Researcher: The target is polyphosphate kinase from Flavobacteriaceae, possibly just one domain: MALITKKEYNRDLSWLRFNHRVLQEAADDRNPLVERLKFLAIFSSNLDEFFKVRVSEIRKIKELDKPLRKKLITKPNRLLAKIKTQVDLQQKEFGKIFYTILLPALEKEDIFFKNIHELNDEGLAFAKAYYKKSQTPF

The starting nanobody is: QVQLVESGGGLVQAGGSLRLSCAASGFTGIPMETAWYRQAPGKEREWVAAIEVLRGDTKYADSVKGRFTISRDNAKNTVYLQMNSLKPEDTAVYYCYVRGLSDYWGQGTQVTVSA

A model of the two together, with the target as the first chain:
């Protein structure tokens, strides 16, 4: 009982550490290139869902009356600040892995780009979304 | 939508074995960990075993160490609990638990160990 209460308080930070380990699998050159791309896609999809579900929920809890808010989360602004710090660090690492390691390897392997839609739906969605955000010359 | 489907429960004599299965579907990513809990009548639900999905690290409650083994089949997205040397005090409803963004619970499967 008490262990569950403590874990629930630290749950979001613990989850972010887990998603960081997923990101680190993408940087591990012992993994095949396709698997590293899948880990990047999973990391991105997991983080998007974390924002839609957990950050949104924490923001809604902030708007409650004080007695009810304290029953659900203590210090929600402090939790959101810690989340932002970890997310900022992880997104910087994501960019380094993608642009300096994986993107050059993909360009070297032309055939891999031709098979990108063979990845699961998460990998395909990641590739499309990230490509749009990166840059689109034309 | 996430769904957890347990199977493998039943009636067994003390000293016997059972293997529980929990098939998971509807996940969009890799869950953080999967675990088994159990609840005997009139008692609080208690943790039994857990496996961390990415690395495969396992942990067990003291009451089941050496007798129970948790494992995961990544290809089937299924977690197992092999229960050996069963005792009457192992009688409970066994629940599959998956920790991701939210907590997900199965419906439970009854395990009854008779003397």
């Amino acid at each position: 009982m008490a262990l569950i209460t403590k874990k629930e308080y630290n749950r979001d930070l613990s989850w972010l550490r887990f998603n960081h380990r997923v990101l680190q699998e993408a940087a591990d050159d012992r993994n095949p290139l396709v698997e590293r791309l899948k880990f990047l896609a999973i990391f991105s999809s997991n983080l998007d869902e974390f924002f839609k579900v957990r950050v949104s929920e924490i923001r809604k809890i902030k708007e409650l009356d004080k007695p009810l808010r304290k029953k659900l989360i203590t210090k929600p602004n402090r939790l959101l600040a810690k989340i932002k710090t970890q997310v900022d660090l992880q997104q910087k690492e994501f960019g380094k892995i993608f642009y300096t390691i994986l993107l050059p390897a993909l360009e070297k392997e032309d055939i891999f780009f031709k098979n990108i839609h063979e990845l699961n739906d998460e990998g395909l969605a990641f590739a499309k979304a990230y490509y749009k955000k990166s840059q689109t010359p034309f | 939508q996430v769904q957890l489907v347990e199977s493998g429960g039943g009636l067994v004599q003390a000293g016997g074995s059972l293997r529980l299965s929990c098939a998971a579907s509807g996940f969009t990513g890799i869950p953080m960990e999967t675990a088994w809990y159990r609840q005997a009548p009139g008692k609080e639900r208690e943790w039994v075993a857990a496996i961390e999905v990415l690395r495969g690290d396992t942990k067990y409650a003291d009451s089941v160490k050496g007798r129970f083994t948790i494992s995961r089949d990544n290809a089937k997205n299924t977690v197992y609990l092999q229960m050996n040397s069963l005792k009457p005090e192992d009688t409970a409803v066994y629940y599959c638990y998956v920790r991701g963004l939210s907590d997900y619970w199965g419906q439970g499967t009854q395990v009854t160990v008779s003397a």

Numbering runs sequentially along each chain, without an antibody scheme. What is the site like?

Modeller: It is mostly helical, with hydrophobic target residues such as Trp15, Phe18, Ile42 and Phe50 among charged ones such as Arg11, Arg21, Glu25 and Glu49. The nanobody meets it through Thr28, Ile30 and Met32 in CDR1, Glu52, Leu54 and Arg55 in CDR2, and Arg99, Leu101, Ser102 and Asp103 in CDR3. Every structure and binding verdict here is computed, not measured.

Researcher: Each round is compared with the template, the best design so far. True or false: Glu52 to Phe, Leu54 to Arg, Leu101 to Val and Ser102 to Tyr together change binding very little.

Modeller: False; predicted binding deteriorates sharply, and no reliable pose emerges. In the template, Glu52 forms a salt bridge with the target's Arg21, and Leu54 lies against its Phe18, Arg21, Val22, Glu25 and Phe39. Removing that acid while adding a positive charge near Arg21 may be costly, but no substitution is isolated.

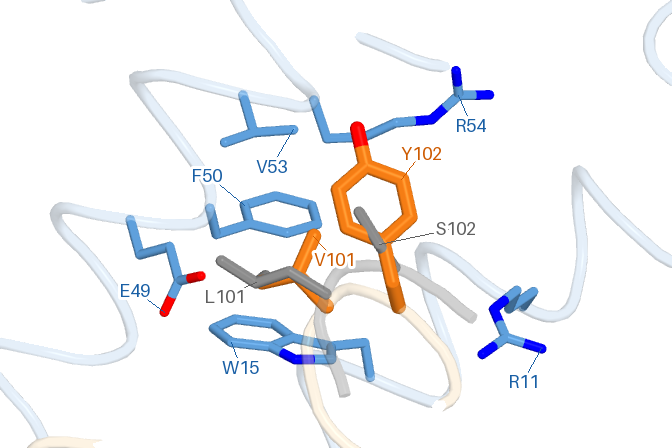
Leu101 to Val and Ser102 to Tyr near target Arg11, Trp15 and Phe50, with old side chains gray, new ones orange and target residues blue. These views use one predicted model apiece and draw its polar contacts as dashes; only those that persist from model to model count as bonds in the text.

Researcher: I'm tempted to drop Leu54 to Val with Leu101 to Trp from the panel. Would that mean missing a better binder?

Modeller: No, drop it; predicted binding declines, and the pose is uncertain. Leu101 rests against the target's Trp15, Glu49 and Phe50, where tryptophan may be too bulky. Valine might also shorten the reach of binder position 54.

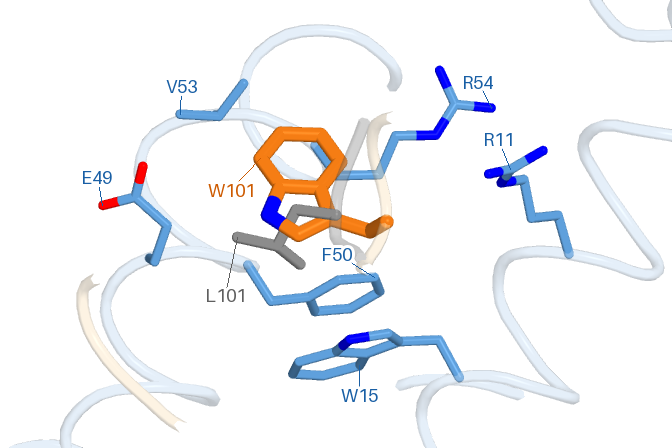
Leu101 to Trp near target Trp15, Glu49 and Phe50.

Researcher: Sort Thr28 to Lys, Ile30 to Leu, Glu52 to Asp and Ser102 to Arg, taken together: stronger binder, weaker binder or no change.

Modeller: Stronger binder, as predicted. Lys28 lies against the target's Glu49, replacing threonine's hydrogen bond. Leu30 keeps target Ile42, adding Phe18 and a backbone hydrogen bond to Asn46. Asp52 preserves the Arg21 salt bridge. Arg102 trades a backbone hydrogen bond with target Arg11 for a salt bridge with Glu57, though it approaches the target's Arg54. Better packing and charge pairing could both contribute. All four enter the template.

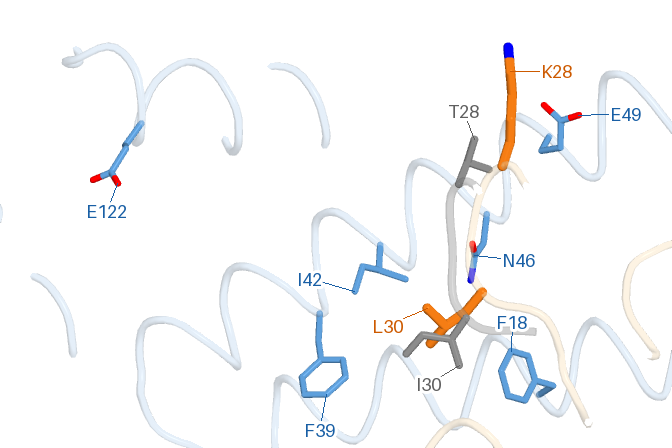
Ile30 to Leu and Thr28 to Lys near target Phe18, Ile42, Asn46 and Glu49.

Researcher: Rate Leu30 to Lys with Arg55 to Gly as positive, negative or null for affinity.

Modeller: Most likely strongly negative, with no dependable pose predicted. Lysine would put a charge beside the target's hydrophobic Phe18 and Ile42. Glycine cannot make the salt bridges that Arg55 has with target Glu25 and Asp28. Either could explain it.

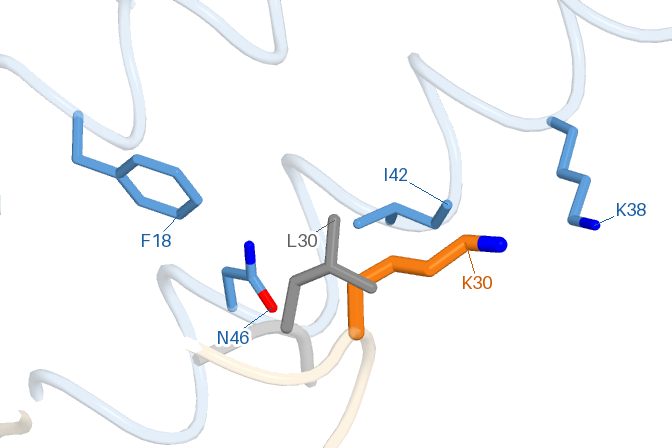
Leu30 to Lys, laid onto the template's pose, near target Phe18, Lys38 and Ile42.

Researcher: True or false: Leu54 to Ile, Arg99 to Lys, Gly100 to Leu and Arg102 to Leu leave binding much the same.

Modeller: False; modelled binding weakens. Ile54 exchanges target Phe39 for Phe18, Lys99 finds no lasting partner, and Leu100 only grazes Trp15. Leu102 loses the salt bridge to target Glu57, a plausible cost, and the binder's Lys28 leaves Glu49.

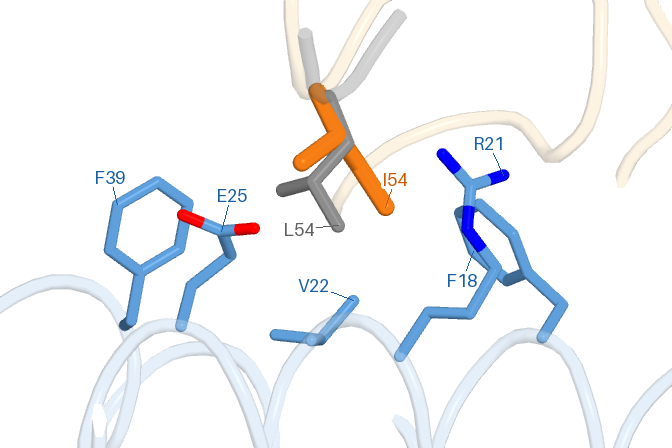
Leu54 to Ile near target Phe18, Arg21, Val22 and Phe39.

Researcher: Would skipping Leu30 to Val with Asp52 to Ser mean missing a better binder?

Modeller: No, skip it; binding is expected to decline. The shorter Val30 retains target Ile42 and Asn46 but no longer reaches Phe18. Neutral Ser52 gives up the salt bridge with target Arg21. Both losses may matter.

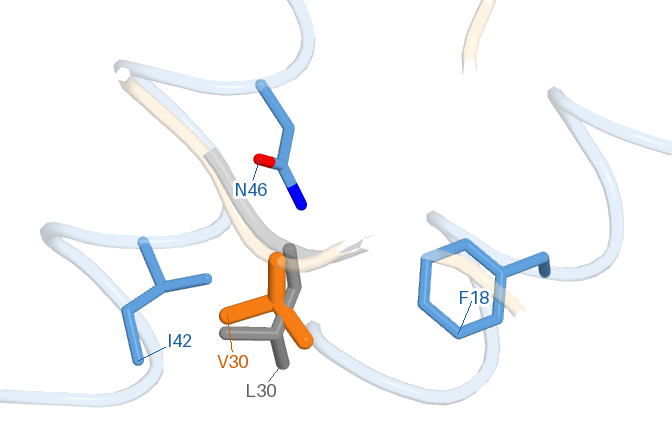
Leu30 to Val near target Phe18, Ile42 and Asn46.

Researcher: Which bin for Leu30 to His with Met32 to Val: stronger, weaker or unchanged?

Modeller: Weaker, by prediction. His30 keeps the backbone hydrogen bond to target Asn46 but loses Phe18 and Ile42, while Val32 still touches Trp15 and Phe18 as methionine does. That suggests a polar ring suits binder position 30 poorly, though the pair changes together.

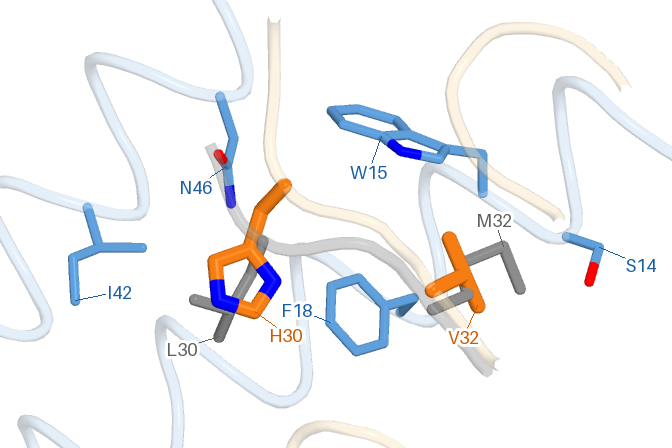
Leu30 to His and Met32 to Val near target Trp15, Phe18 and Ile42.

Researcher: Rate Arg99 to Ala for affinity: positive, negative or null?

Modeller: Null, most likely; the prediction hardly moves. Arg99 sits near the target's like-charged Arg11, and alanine makes no persistent contact. Removing possible repulsion is evidently not enough, and the template keeps arginine.

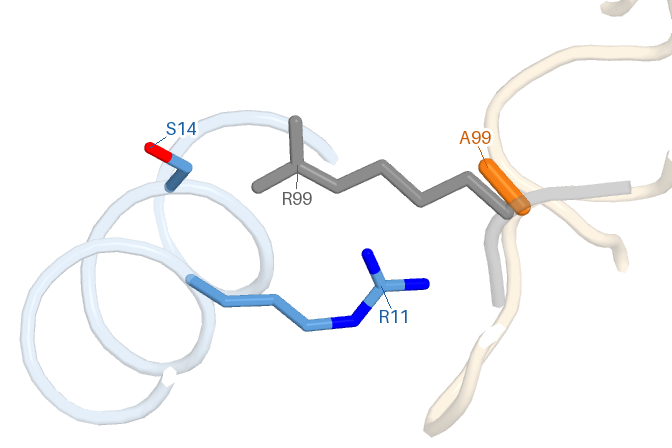
Arg99 to Ala near target Arg11 and Ser14.

Researcher: True or false: Arg55 to His with Leu101 to Thr makes little difference.

Modeller: False; predicted binding deteriorates. His55 hydrogen bonds to target Arg21 and Glu25 instead of forming salt bridges with Glu25 and Asp28. Thr101 keeps most of leucine's neighbours, losing the target's Arg54, but brings a hydroxyl into a largely hydrophobic patch. Weaker charge pairing and added polarity are both suspects.

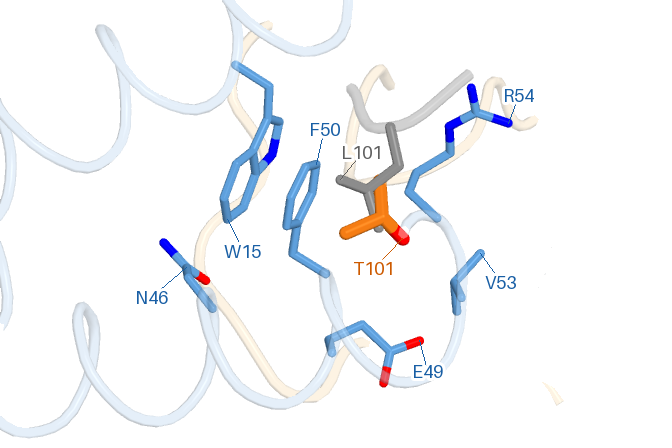
Leu101 to Thr near target Trp15, Phe50, Val53 and Arg54.

Researcher: If I drop Leu101 to Val on its own, do I miss a better binder?

Modeller: No, it is predicted to bind about the same, so leucine stays. Valine meets the same target residues: Trp15, Glu49, Phe50, Val53 and Arg54. A smaller aliphatic side chain seems sufficient, which hints that the first round's trouble lies in its other substitutions.

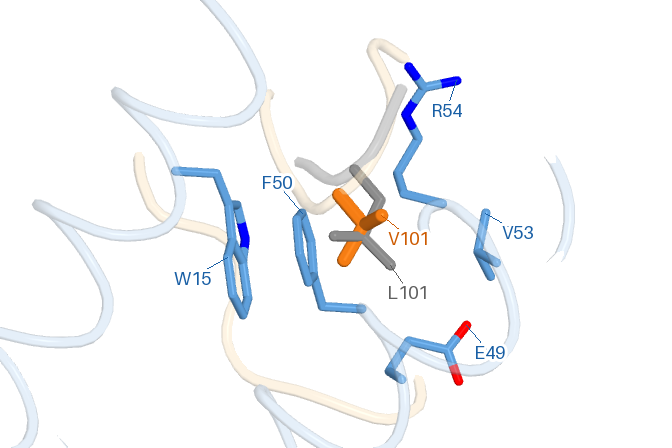
Leu101 to Val near target Trp15, Phe50 and Val53.

Researcher: Sort Leu54 to Gln with Leu101 to Asp: stronger, weaker or no change.

Modeller: Much weaker in the prediction, which settles on no pose. Both leucines cover hydrophobic target surface, Leu54 at Val22 and Phe39, Leu101 at Trp15 and Phe50. Polar replacements would be costly to bury, and aspartate would also face the target's acidic Glu49.

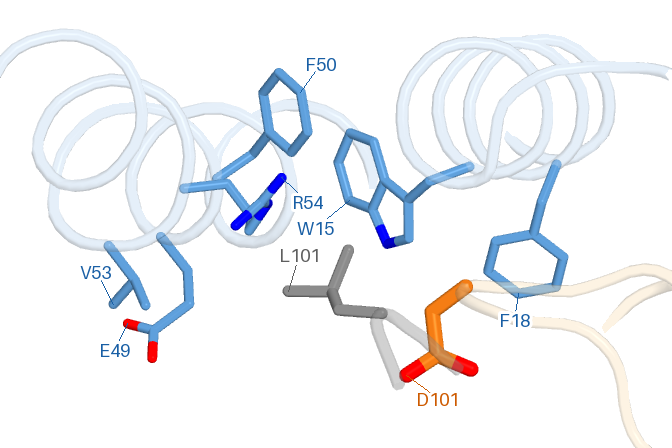
Leu101 to Asp near target Trp15, Glu49 and Phe50.

Researcher: Positive, negative or null for Leu30 to Val with Leu101 to Gln?

Modeller: Strongly negative, most likely, and the modelled placement is unreliable. An earlier variant with Val30 holds its pose, so suspicion falls more on glutamine's polar amide beside target Trp15 and Phe50.

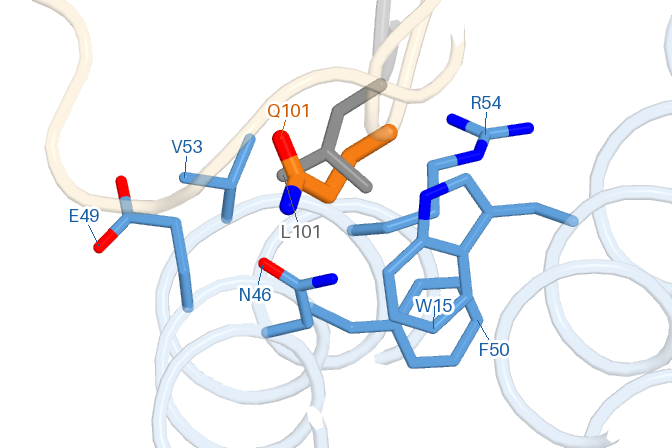
Leu101 to Gln near target Trp15, Glu49 and Phe50.

Researcher: True or false: Leu30 to Phe with Leu101 to His changes binding very little.

Modeller: False; computed binding falls steeply, leaving no trustworthy pose. Rigid rings may not fit where the leucines sit, against target Ile42 and Trp15 respectively, and histidine adds polarity too.

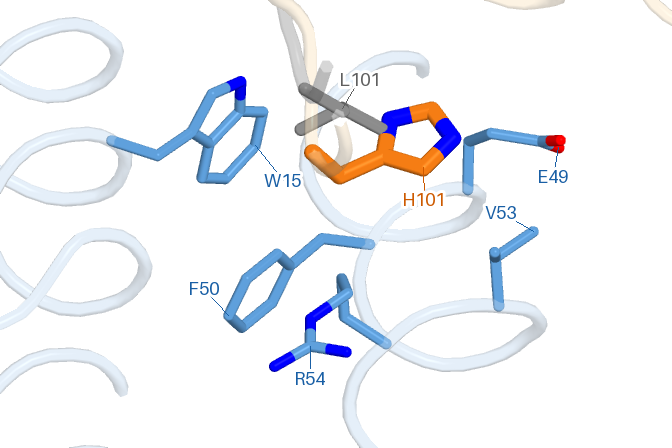
Leu101 to His near target Trp15, Phe50 and Val53.

Researcher: Would leaving out Met32 to Val with Leu101 to Asp cost me a better binder?

Modeller: No; predicted binding declines severely, without a credible pose. Val32 keeps its target contacts with Trp15 and Phe18 in an earlier round, whereas both Asp101 variants lose the pose. A charge in leucine's hydrophobic seat is the likelier cause.

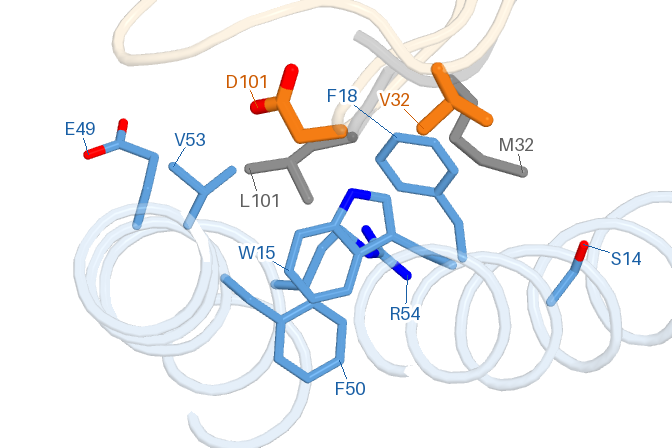
Leu101 to Asp and Met32 to Val, laid onto the template's pose, near target Trp15, Phe18 and Glu49.

Researcher: Sort Gly29 to Ala: stronger, weaker or no change.

Modeller: A stronger binder is predicted. Glycine only brushes the target's Asn46, while alanine settles against Asn46 and Glu49. The methyl group probably fills a small gap and may stiffen CDR1. The binder's Arg102 also gains a backbone hydrogen bond to target Arg11. Ala29 joins the template.

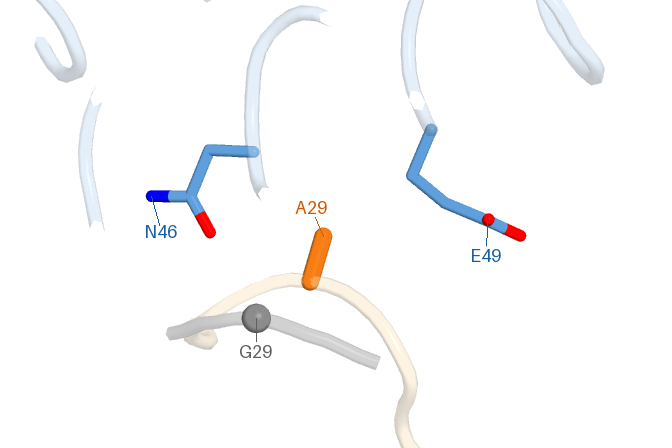
Gly29 to Ala near target Asn46 and Glu49.

Researcher: Rate Met32 to Phe with Arg99 to Tyr: positive, negative or null.

Modeller: Positive, most likely, in the prediction. Phe32 extends methionine's contacts from target Trp15 and Phe18 to Asn19 and Val22. Where Arg99 scarcely meets the target, Tyr99 lies against Arg11 and Phe18 and hydrogen bonds to Ser14 and the Trp15 backbone. The rings seem to cover this helix better, although the binder's Leu30 loses Phe18. Both enter the template and share the credit.

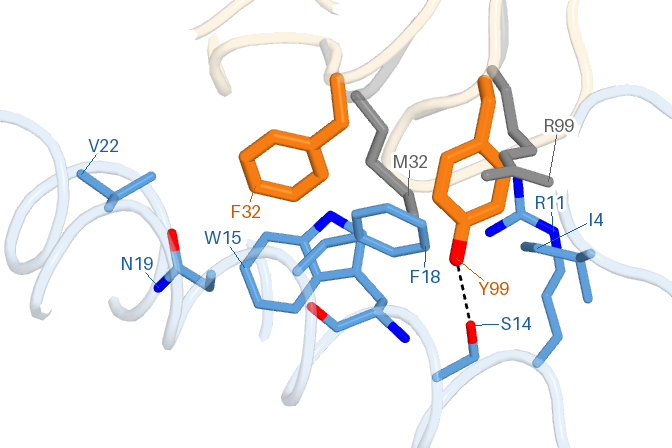
Met32 to Phe and Arg99 to Tyr near target Arg11, Ser14, Trp15, Phe18 and Val22.

Researcher: True or false: Leu30 to Val, Tyr97 to Asn, Leu101 to Ile and Asp103 to Lys change binding very little.

Modeller: False; predicted binding deteriorates greatly. Val30 and Ile101 keep the leucines' packing, and neither residue at binder position 97 has a lasting target contact. Lys103, however, loses the salt bridge to target Arg11, and the backbone hydrogen bonds from binder positions 100 to 102 to that arginine disappear, as does Tyr99's to Trp15. Charge reversal may unseat CDR3, though it is not isolated.

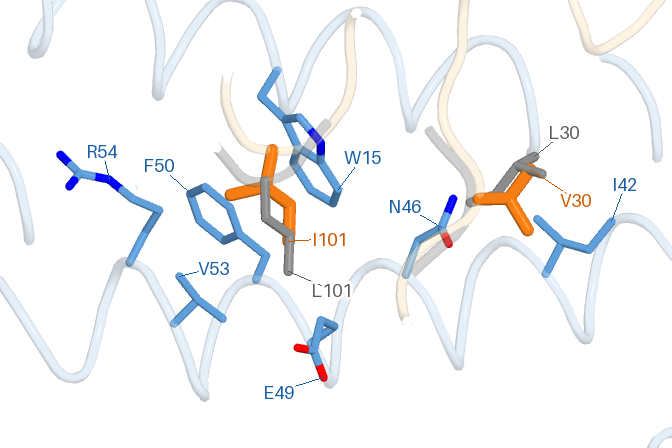
Leu101 to Ile and Leu30 to Val near target Trp15, Ile42 and Phe50.

Researcher: Which design comes out best?

Modeller: The template carrying Lys28, Ala29, Leu30, Phe32, Asp52, Tyr99 and Arg102. It has a confident pose and is predicted to bind far better than the start: QVQLVESGGGLVQAGGSLRLSCAASGFKALPFETAWYRQAPGKEREWVAAIDVLRGDTKYADSVKGRFTISRDNAKNTVYLQMNSLKPEDTAVYYCYVYGLRDYWGQGTQVTVSA

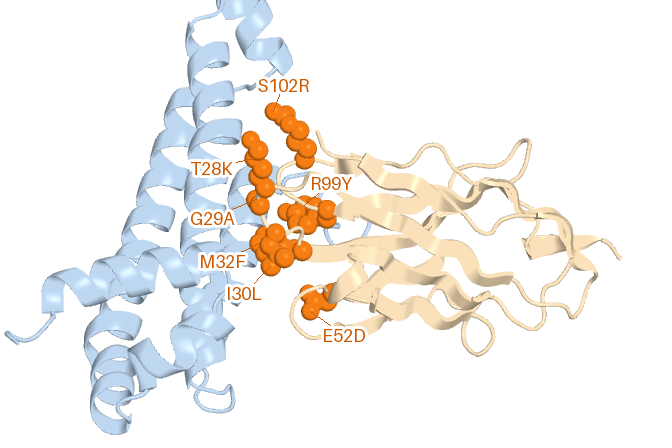
The final complex, with the target pale blue, the binder pale orange and side chains that differ from the start as orange spheres.

Researcher: What does this target want from a binder?

Modeller: The predictions favor a hydrophobic centre ringed by matched charges. On the binder, that means leucine or valine at 101 against the target's Trp15 and Phe50, leucines at 30 and 54, alanine at 29, and the aromatic pair Phe32 and Tyr99 around target Phe18. At the rim, they favor acids at 52 and 103 for target Arg21 and Arg11, Arg55 for Glu25 and Asp28, Arg102 for Glu57, and Lys28 beside Glu49.

They disfavor polar, charged or ring side chains at binder positions 30 and 101, polar or charged ones at 54, and breaking the rim's salt bridges. Most of this comes from combined substitutions; Ala29 is the only predicted gain shown on its own.